Target, a prophage protein from Methylococcales (possibly a single domain of it): MNKKPCAHEYLAATEFGQVVICKECGRVSLHLQDMSLQFSVESFIGVANTLNEAAGKIMATAQRKPTPPSLKIVKH

Starting design, an antibody Fv: VH: EVQLQESGAELVRPGTSVKMSCKAAGYTFTNDFMGWVKQRPGHGLEWIGDIFLSSGRVNYNEKFKGKATLTADTSSSTAYMQLSSLTSEDSALYYCARTSVSSGPNFAYWGQGTLVTVSA VL: DIVMTQSPASLSASVGETVTITCRASENIDIFLTWYQQKQGKSPQLLVYNADNLAEGVPSRFSGSGSGTQFSLKINSLQPEDFGSYYCQHRNISSMTFGTGTKLEIK

This is the structural model for those sequences.
Amino acid sequence: MNKKPCAHEYLAATEFGQVVICKECGRVSLHLQDMSLQFSVESFIGVANTLNEAAGKIMATAQRKPTPPSLKIVKH
Amino acid sequence: EVQLQESGAELVRPGTSVKMSCKAAGYTFTNDFMGWVKQRPGHGLEWIGDIFLSSGRVNYNEKFKGKATLTADTSSSTAYMQLSSLTSEDSALYYCARTSVSSGPNFAYWGQGTLVTVSA
Amino acid sequence: DIVMTQSPASLSASVGETVTITCRASENIDIFLTWYQQKQGKSPQLLVYNADNLAEGVPSRFSGSGSGTQFSLKINSLQPEDFGSYYCQHRNISSMTFGTGTKLEIK
């Protein structure tokens, strides 16, 4: 009955998804193609740090082990 | 102030193709969509598609698949749309539009429009 | 596909009046409804996003409301520069749909 819609501001929008924050309650929503996830601000920041650490390791591994199709030996 | 500068008006014959451009001025690299919107009198606004400028990934309105081809050159901040197999139904004003950080996936900046006239 | 239907298709009003334009979505779109304003002979401009957030520089006489399938744009105390066309819009990651449009004319 006292349903004021939560005013949502965009924190990010890319081709992979969008992130909004409700200014009234502070809830953060991540919207992907087929799902939405909700977080507290603290939890969202924690998840973002986890994802960033994982992405960093993926990028470092790709740079360390280039494998050209014509060579058996790879520079590190 | 962000400005999108679209290429000039086109008068073309049926069955041909046209390629138009949209250049962002005063606005440099962000992860944004550049979209294209068709407007004919009596038909309102129709979304054609958009391209994510940093990756080149494109979304198309199904109605325009095979008709429109979207590309971009991120080094010059220029997006392009090619329309193929033109018919009189393609005569319209074509806007480019760009998202911003605060607008999320919504079009915050719009070009002036490129008028395409398809005439036998 | 989601269909966005606006009403009325057109209306006439005088400077100083208050008007309301509505937009109906064919399915639940939560709060993800956007309004654009297009003045005669000009490009569209972002007016409201996420149902009730005014875009930068938009006067406070504009307000948006709604959620789910029913949304409204209200213009208090119309000014001469408010006449033109208004479009609602919904977008998900891969697609975008504009409403049918509402033309606001001076009486």

The site consists of target strand residues H8, E9, Y10, A13, T14, G17, Q18, V20, H31 and L32, with loop residues C6, A7, E15, F16, K23 and Q33. At the start, VH CDR-H1 and CDR-H2 gather around target T14 and E15, while CDR-H3 meets Y10 and Q18. VL covers target H8 and Y10, the E15 to G17 turn and the H31 to Q33 stretch.

Binder residues carry a VH or VL prefix and are numbered sequentially along each chain, not by an antibody scheme. All structures and binding effects here are computed, and none has been measured.

VH N106->F changes a CDR-H3 asparagine that only grazes target Y10. The mutant is predicted to bind less readily than the starting design, which stays in place. It has no reliable modelled placement on the target, so its contacts cannot explain the result. A phenyl ring may be too bulky here, or the loop may need the polar amide.

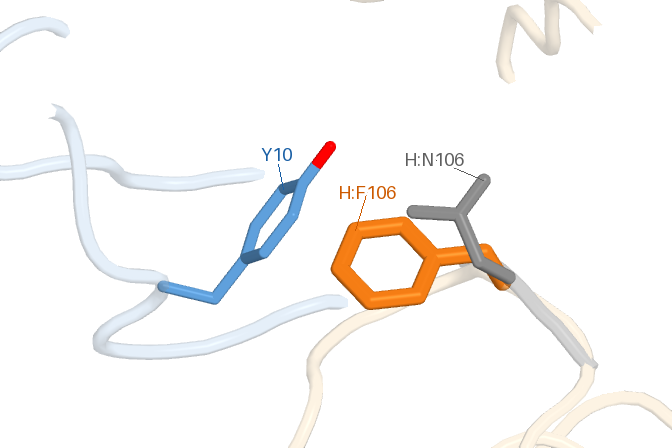
VH N106->F overlaid on the earlier pose beside target Y10, with the old side chain gray, the new one orange and the target's residues blue. Each close-up shows one of several predicted models, with close polar atoms joined by dashes; the text counts only contacts that most of the models share.

VH P105->V replaces the CDR-H3 proline lying against target Y10 and Q18. Of the two, the starting design is the better predicted binder, and the proline stays. The mutant's position on the target is uncertain. Valine is similar in size and also nonpolar, but lacks the ring that restrains the backbone, so loop shape may be what matters.

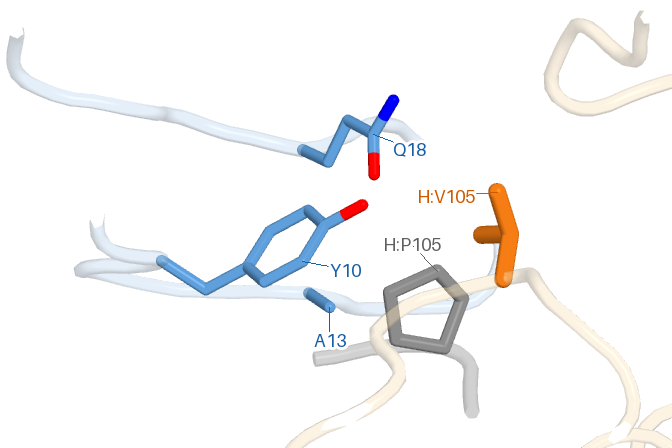
VH P105->V with target Y10, A13 and Q18.

VL I31->Y swaps a CDR-L1 isoleucine that rests on target H8. This mutant is predicted to bind more tightly and becomes the best design so far. The tyrosine keeps the H8 contact and reaches target V20, while across the interface VH R57 picks up target F16. A long, flat ring probably covers this patch of histidine and valine more fully than a short branched chain can.

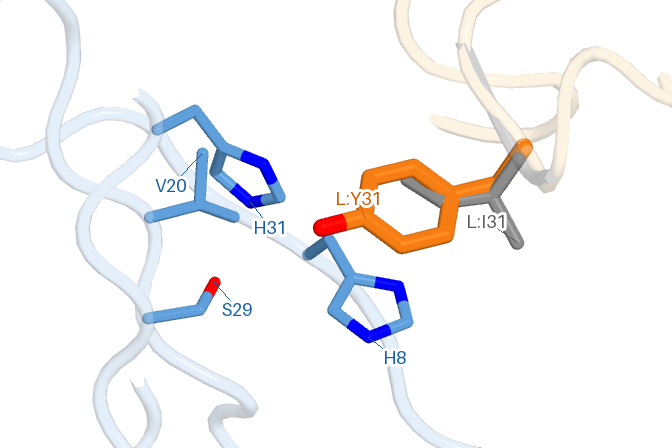
VL I31->Y with target H8, V20, S29 and H31.

VL S94->Y alters a CDR-L3 serine that makes no lasting contact with the target. Against the best design so far, predicted binding is a tie, and the serine is kept. The new ring does lean on target Q33. Covering a flexible, polar loop side chain seems to add little, so an extra contact need not mean a better design.

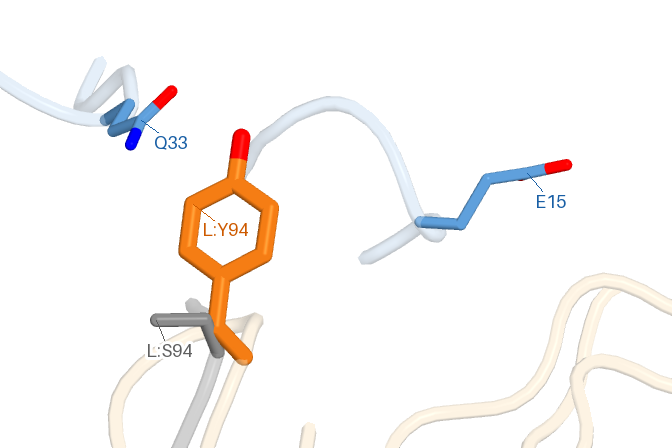
VL S94->Y with target E15 and Q33.

VL N92->Y changes another CDR-L3 residue with no consistent hold on the target. Here the swap raises predicted binding, and it is carried forward alongside VL Y31. The tyrosine lies against target H31 and hydrogen-bonds to it. Its neighbor VL I93 also gains contact with H31 and a backbone hydrogen bond to target Q18. Tyrosine suits histidine because it offers both a ring face and a hydroxyl, and it may also settle the loop closer to the target.

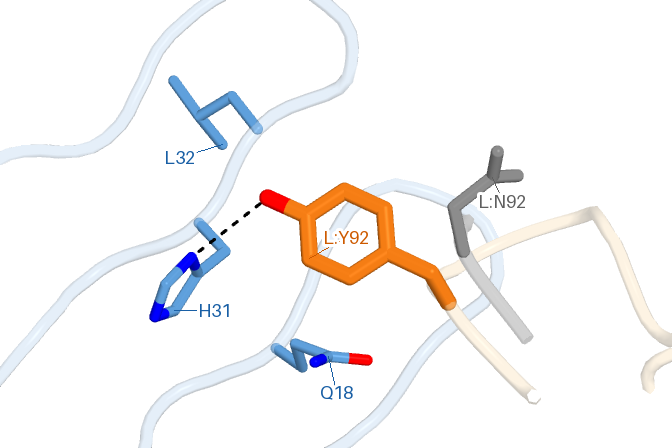
VL N92->Y with target Q18, H31 and L32.

VH S103->V replaces a CDR-H3 serine at the fringe of target Y10. Predicted binding is on par with that of the best design so far, and the swap is not adopted. Valine brushes Y10 just as lightly. The side chain probably buries too little surface for the change from polar to nonpolar to count.

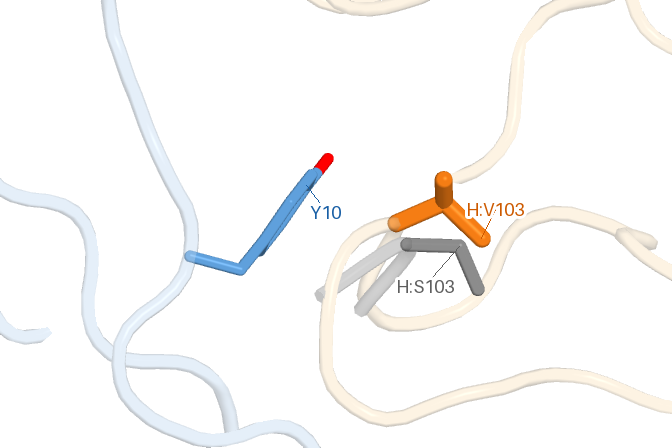
VH S103->V with target Y10.

VL I93->T swaps the CDR-L3 isoleucine that sits among target G17, Q18, H31 and L32 and bonds to Q18 through its backbone. The mutant is expected to bind less readily, so the isoleucine stays. Threonine gives up those contacts and touches target Q33 instead. The backbone bond to Q18 passes to VL Y92, and VH P105 loses its contact with target A13. The smaller, more polar side chain probably fills this partly hydrophobic spot poorly and lets the loop shift.

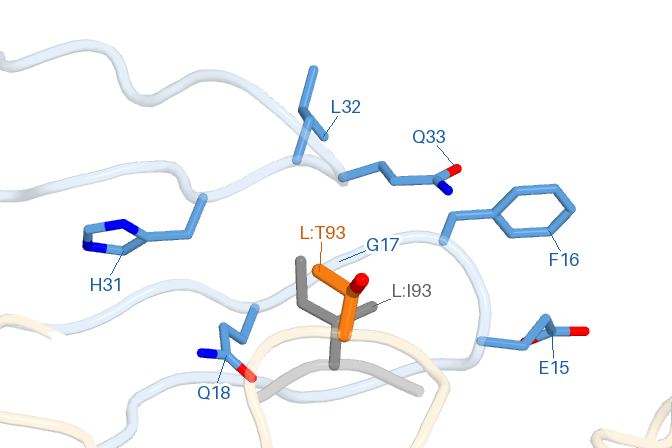
VL I93->T with target E15, F16, G17, Q18, H31, L32 and Q33.

VH P105->L returns to the CDR-H3 proline, which now rests on target Y10 and A13. Of the two, the best design so far is by far the better predicted binder and is retained. The mutant cannot be placed on the target with confidence. Both valine and leucine fall short here, so hydrophobicity alone does not seem to be enough. Both remove proline's backbone restraint, and leucine's greater length may add crowding.

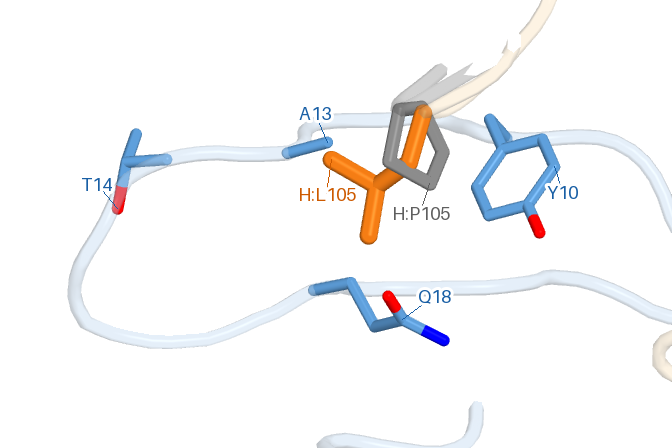
VH P105->L overlaid on the earlier pose, with target Y10, A13, T14 and Q18.

VH G104->Y changes the adjacent glycine, which skims target Y10 and A13. This mutant is predicted to bind far less tightly than the best design so far and is dropped. No dependable bound arrangement emerges, leaving the cause open. There may be no room for a ring between the loop and the target strand, or the turn may need backbone angles that glycine adopts most easily.

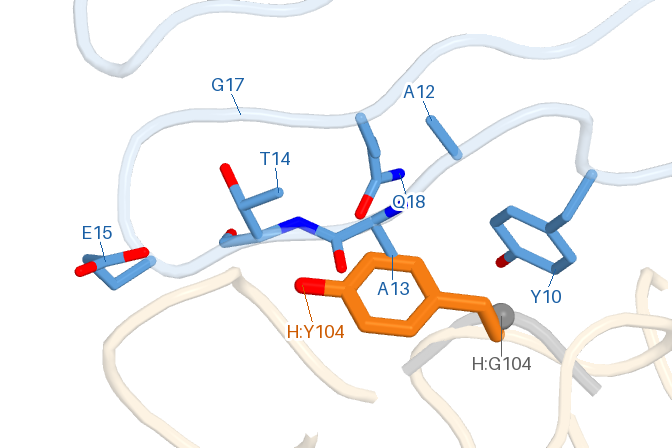
VH G104->Y overlaid on the earlier pose, with target Y10, A12, A13, T14, E15, G17 and Q18.

VH F33->Y adds a hydroxyl to the CDR-H1 ring that presses on target T14 and E15. In predicted binding, the advantage goes to the best design so far by a wide margin, and phenylalanine stays. The tyrosine keeps both contacts and hydrogen-bonds to the E15 backbone. VH R57 gains a salt bridge with target E15, while VL Y31 and VL Y92 gain hydrogen bonds to target H31 and the L32 backbone, respectively. However, VL Y92 loses its bond to H31, and VL I93 loses contact with that histidine.

These contacts do not readily explain so large a drop. One possibility is that accommodating the hydroxyl nudges the whole target and spoils the fit at CDR-L3.

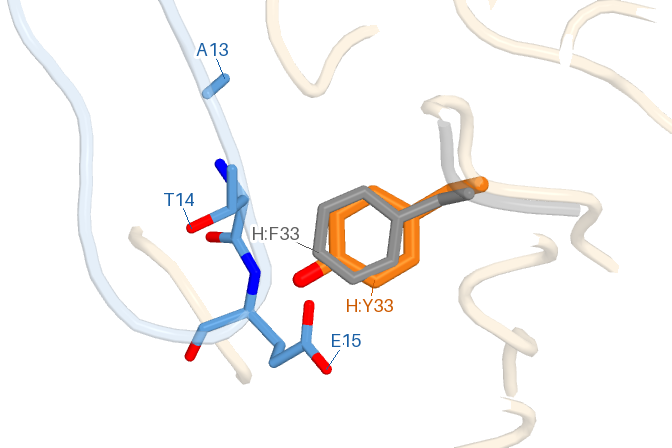
VH F33->Y with target A13, T14 and E15.

VL Y92->I replaces the tyrosine that covers and hydrogen-bonds to target H31. Here the swap lowers predicted binding, and the tyrosine is kept. Isoleucine makes no persistent contact. VL I93 gains target E15 but loses H31 and its backbone bond to Q18, and VH P105 loses target A13. Neither the original asparagine nor isoleucine engages H31, which suggests that the position needs tyrosine's reach, with its ring, its hydroxyl or both.

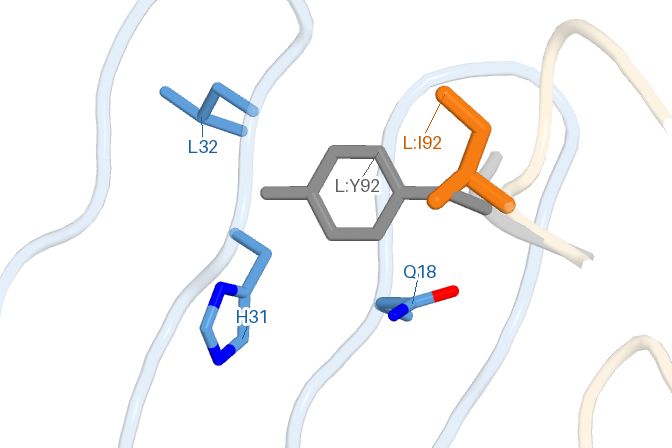
VL Y92->I with target Q18, H31 and L32.

VL F32->L swaps a CDR-L1 phenylalanine that also lies against target H31. Predicted binding is far worse than that of the best design so far, so the ring stays. The mutant's pose is too uncertain to read contacts from. Leucine is hydrophobic too, but shorter and not flat, so it may fail to cover the histidine or to support the neighboring loops.

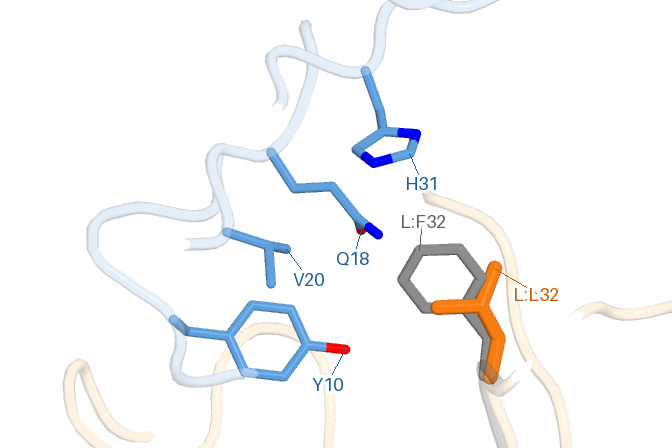
VL F32->L overlaid on the earlier pose, with target Y10, Q18, V20 and H31.

VL D52->V changes a CDR-L2 aspartate in glancing contact with target P5, C6 and A7. The binder is now predicted to bind more readily, and the swap joins VL Y31 and VL Y92 in the best design so far. Valine settles against target A7. The gain could come from this small nonpolar contact, or from removing a charge that is costly to shield from water and has no evident partner.

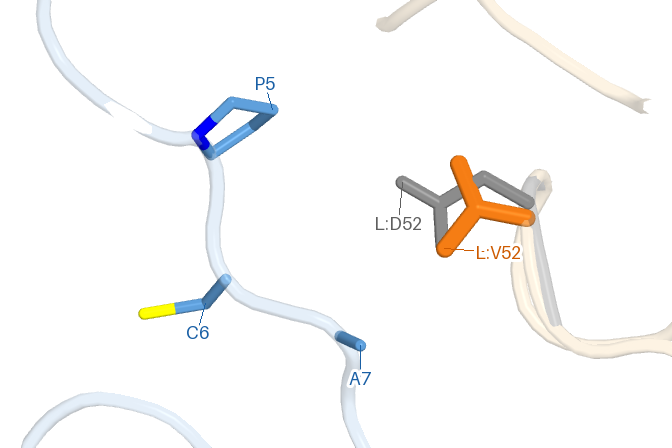
VL D52->V with target P5, C6 and A7.

VL V52->N replaces that valine, which sits on target A7. Neither version is the better predicted binder, and valine is retained. Asparagine trades the A7 contact for a hydrogen bond to the backbone of target C6, and VH R57 gains contact with target F16. Since asparagine is nearly aspartate's shape yet matches valine, losing the negative charge probably matters more than adding hydrophobicity.

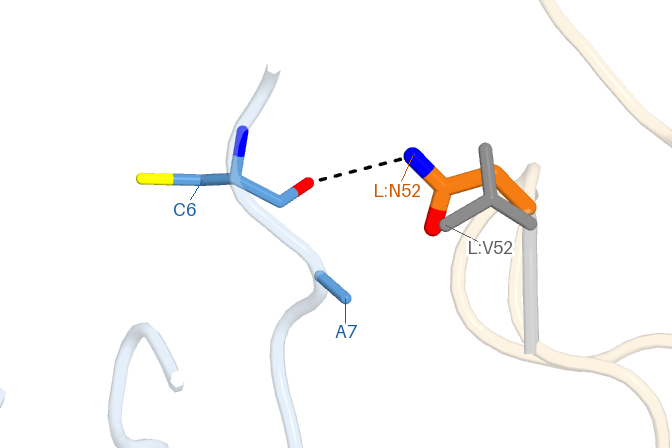
VL V52->N with target C6 and A7.

VL R91->Q swaps a CDR-L3 arginine that has no regular contact with the target. This mutant is predicted to bind less tightly than the best design so far and is not kept. Glutamine comes only faintly into contact with target Y10 and Q18, which does not account for the loss. The arginine may help indirectly, by supporting the loops or through its positive charge.

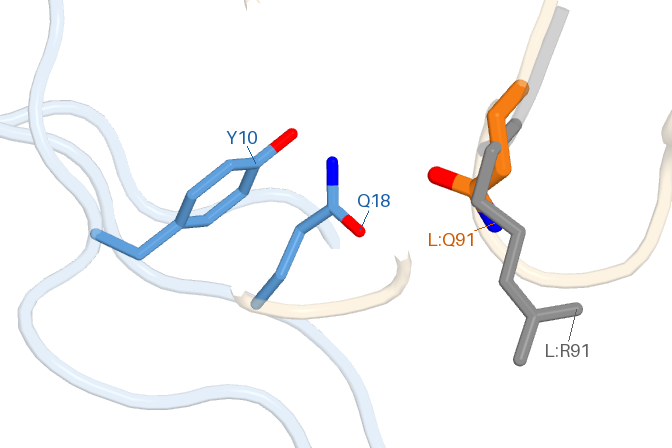
VL R91->Q with target Y10 and Q18.

The best design overall carries VL I31->Y + VL N92->Y + VL D52->V, with VH unchanged. It is predicted to bind far better than the start, although the modelled interface is only moderately confident.

Final design: VH: EVQLQESGAELVRPGTSVKMSCKAAGYTFTNDFMGWVKQRPGHGLEWIGDIFLSSGRVNYNEKFKGKATLTADTSSSTAYMQLSSLTSEDSALYYCARTSVSSGPNFAYWGQGTLVTVSA VL: DIVMTQSPASLSASVGETVTITCRASENIDYFLTWYQQKQGKSPQLLVYNAVNLAEGVPSRFSGSGSGTQFSLKINSLQPEDFGSYYCQHRYISSMTFGTGTKLEIK

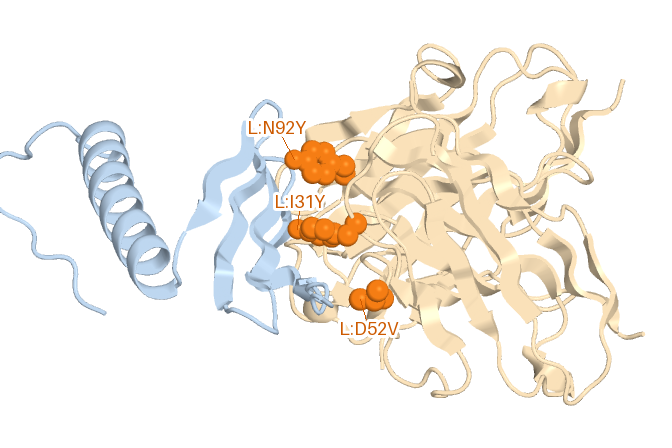
The final complex, with the target pale blue, the binder pale orange and the side chains that differ from the start as orange spheres.

For this target, the predictions favor aromatic side chains around its histidines: tyrosine at VL 31 on H8, and phenylalanine at VL 32 with tyrosine at VL 92 on H31. They favor isoleucine over threonine at VL 93, among target G17, Q18, H31 and L32. Beside target C6 and A7, they favor a small, uncharged residue at VL 52, either valine or asparagine. On VH, they favor phenylalanine at 33 against target T14 and E15, and the compact G104 and P105 turn against Y10 and A13.

Other modelled contacts go untested. VH F52, S55 and R57 surround target E15, while VL Y49, N50 and N53 supply hydrogen bonds along target H8 to Y10.

The predictions argue against aromatic bulk at VH 104 or 106, replacing VH P105, adding a hydroxyl to VH F33, aliphatic side chains at VL 32 or 92, aspartate at VL 52 and glutamine in place of VL R91. The swaps tried at VH 103 and VL 94 make little predicted difference.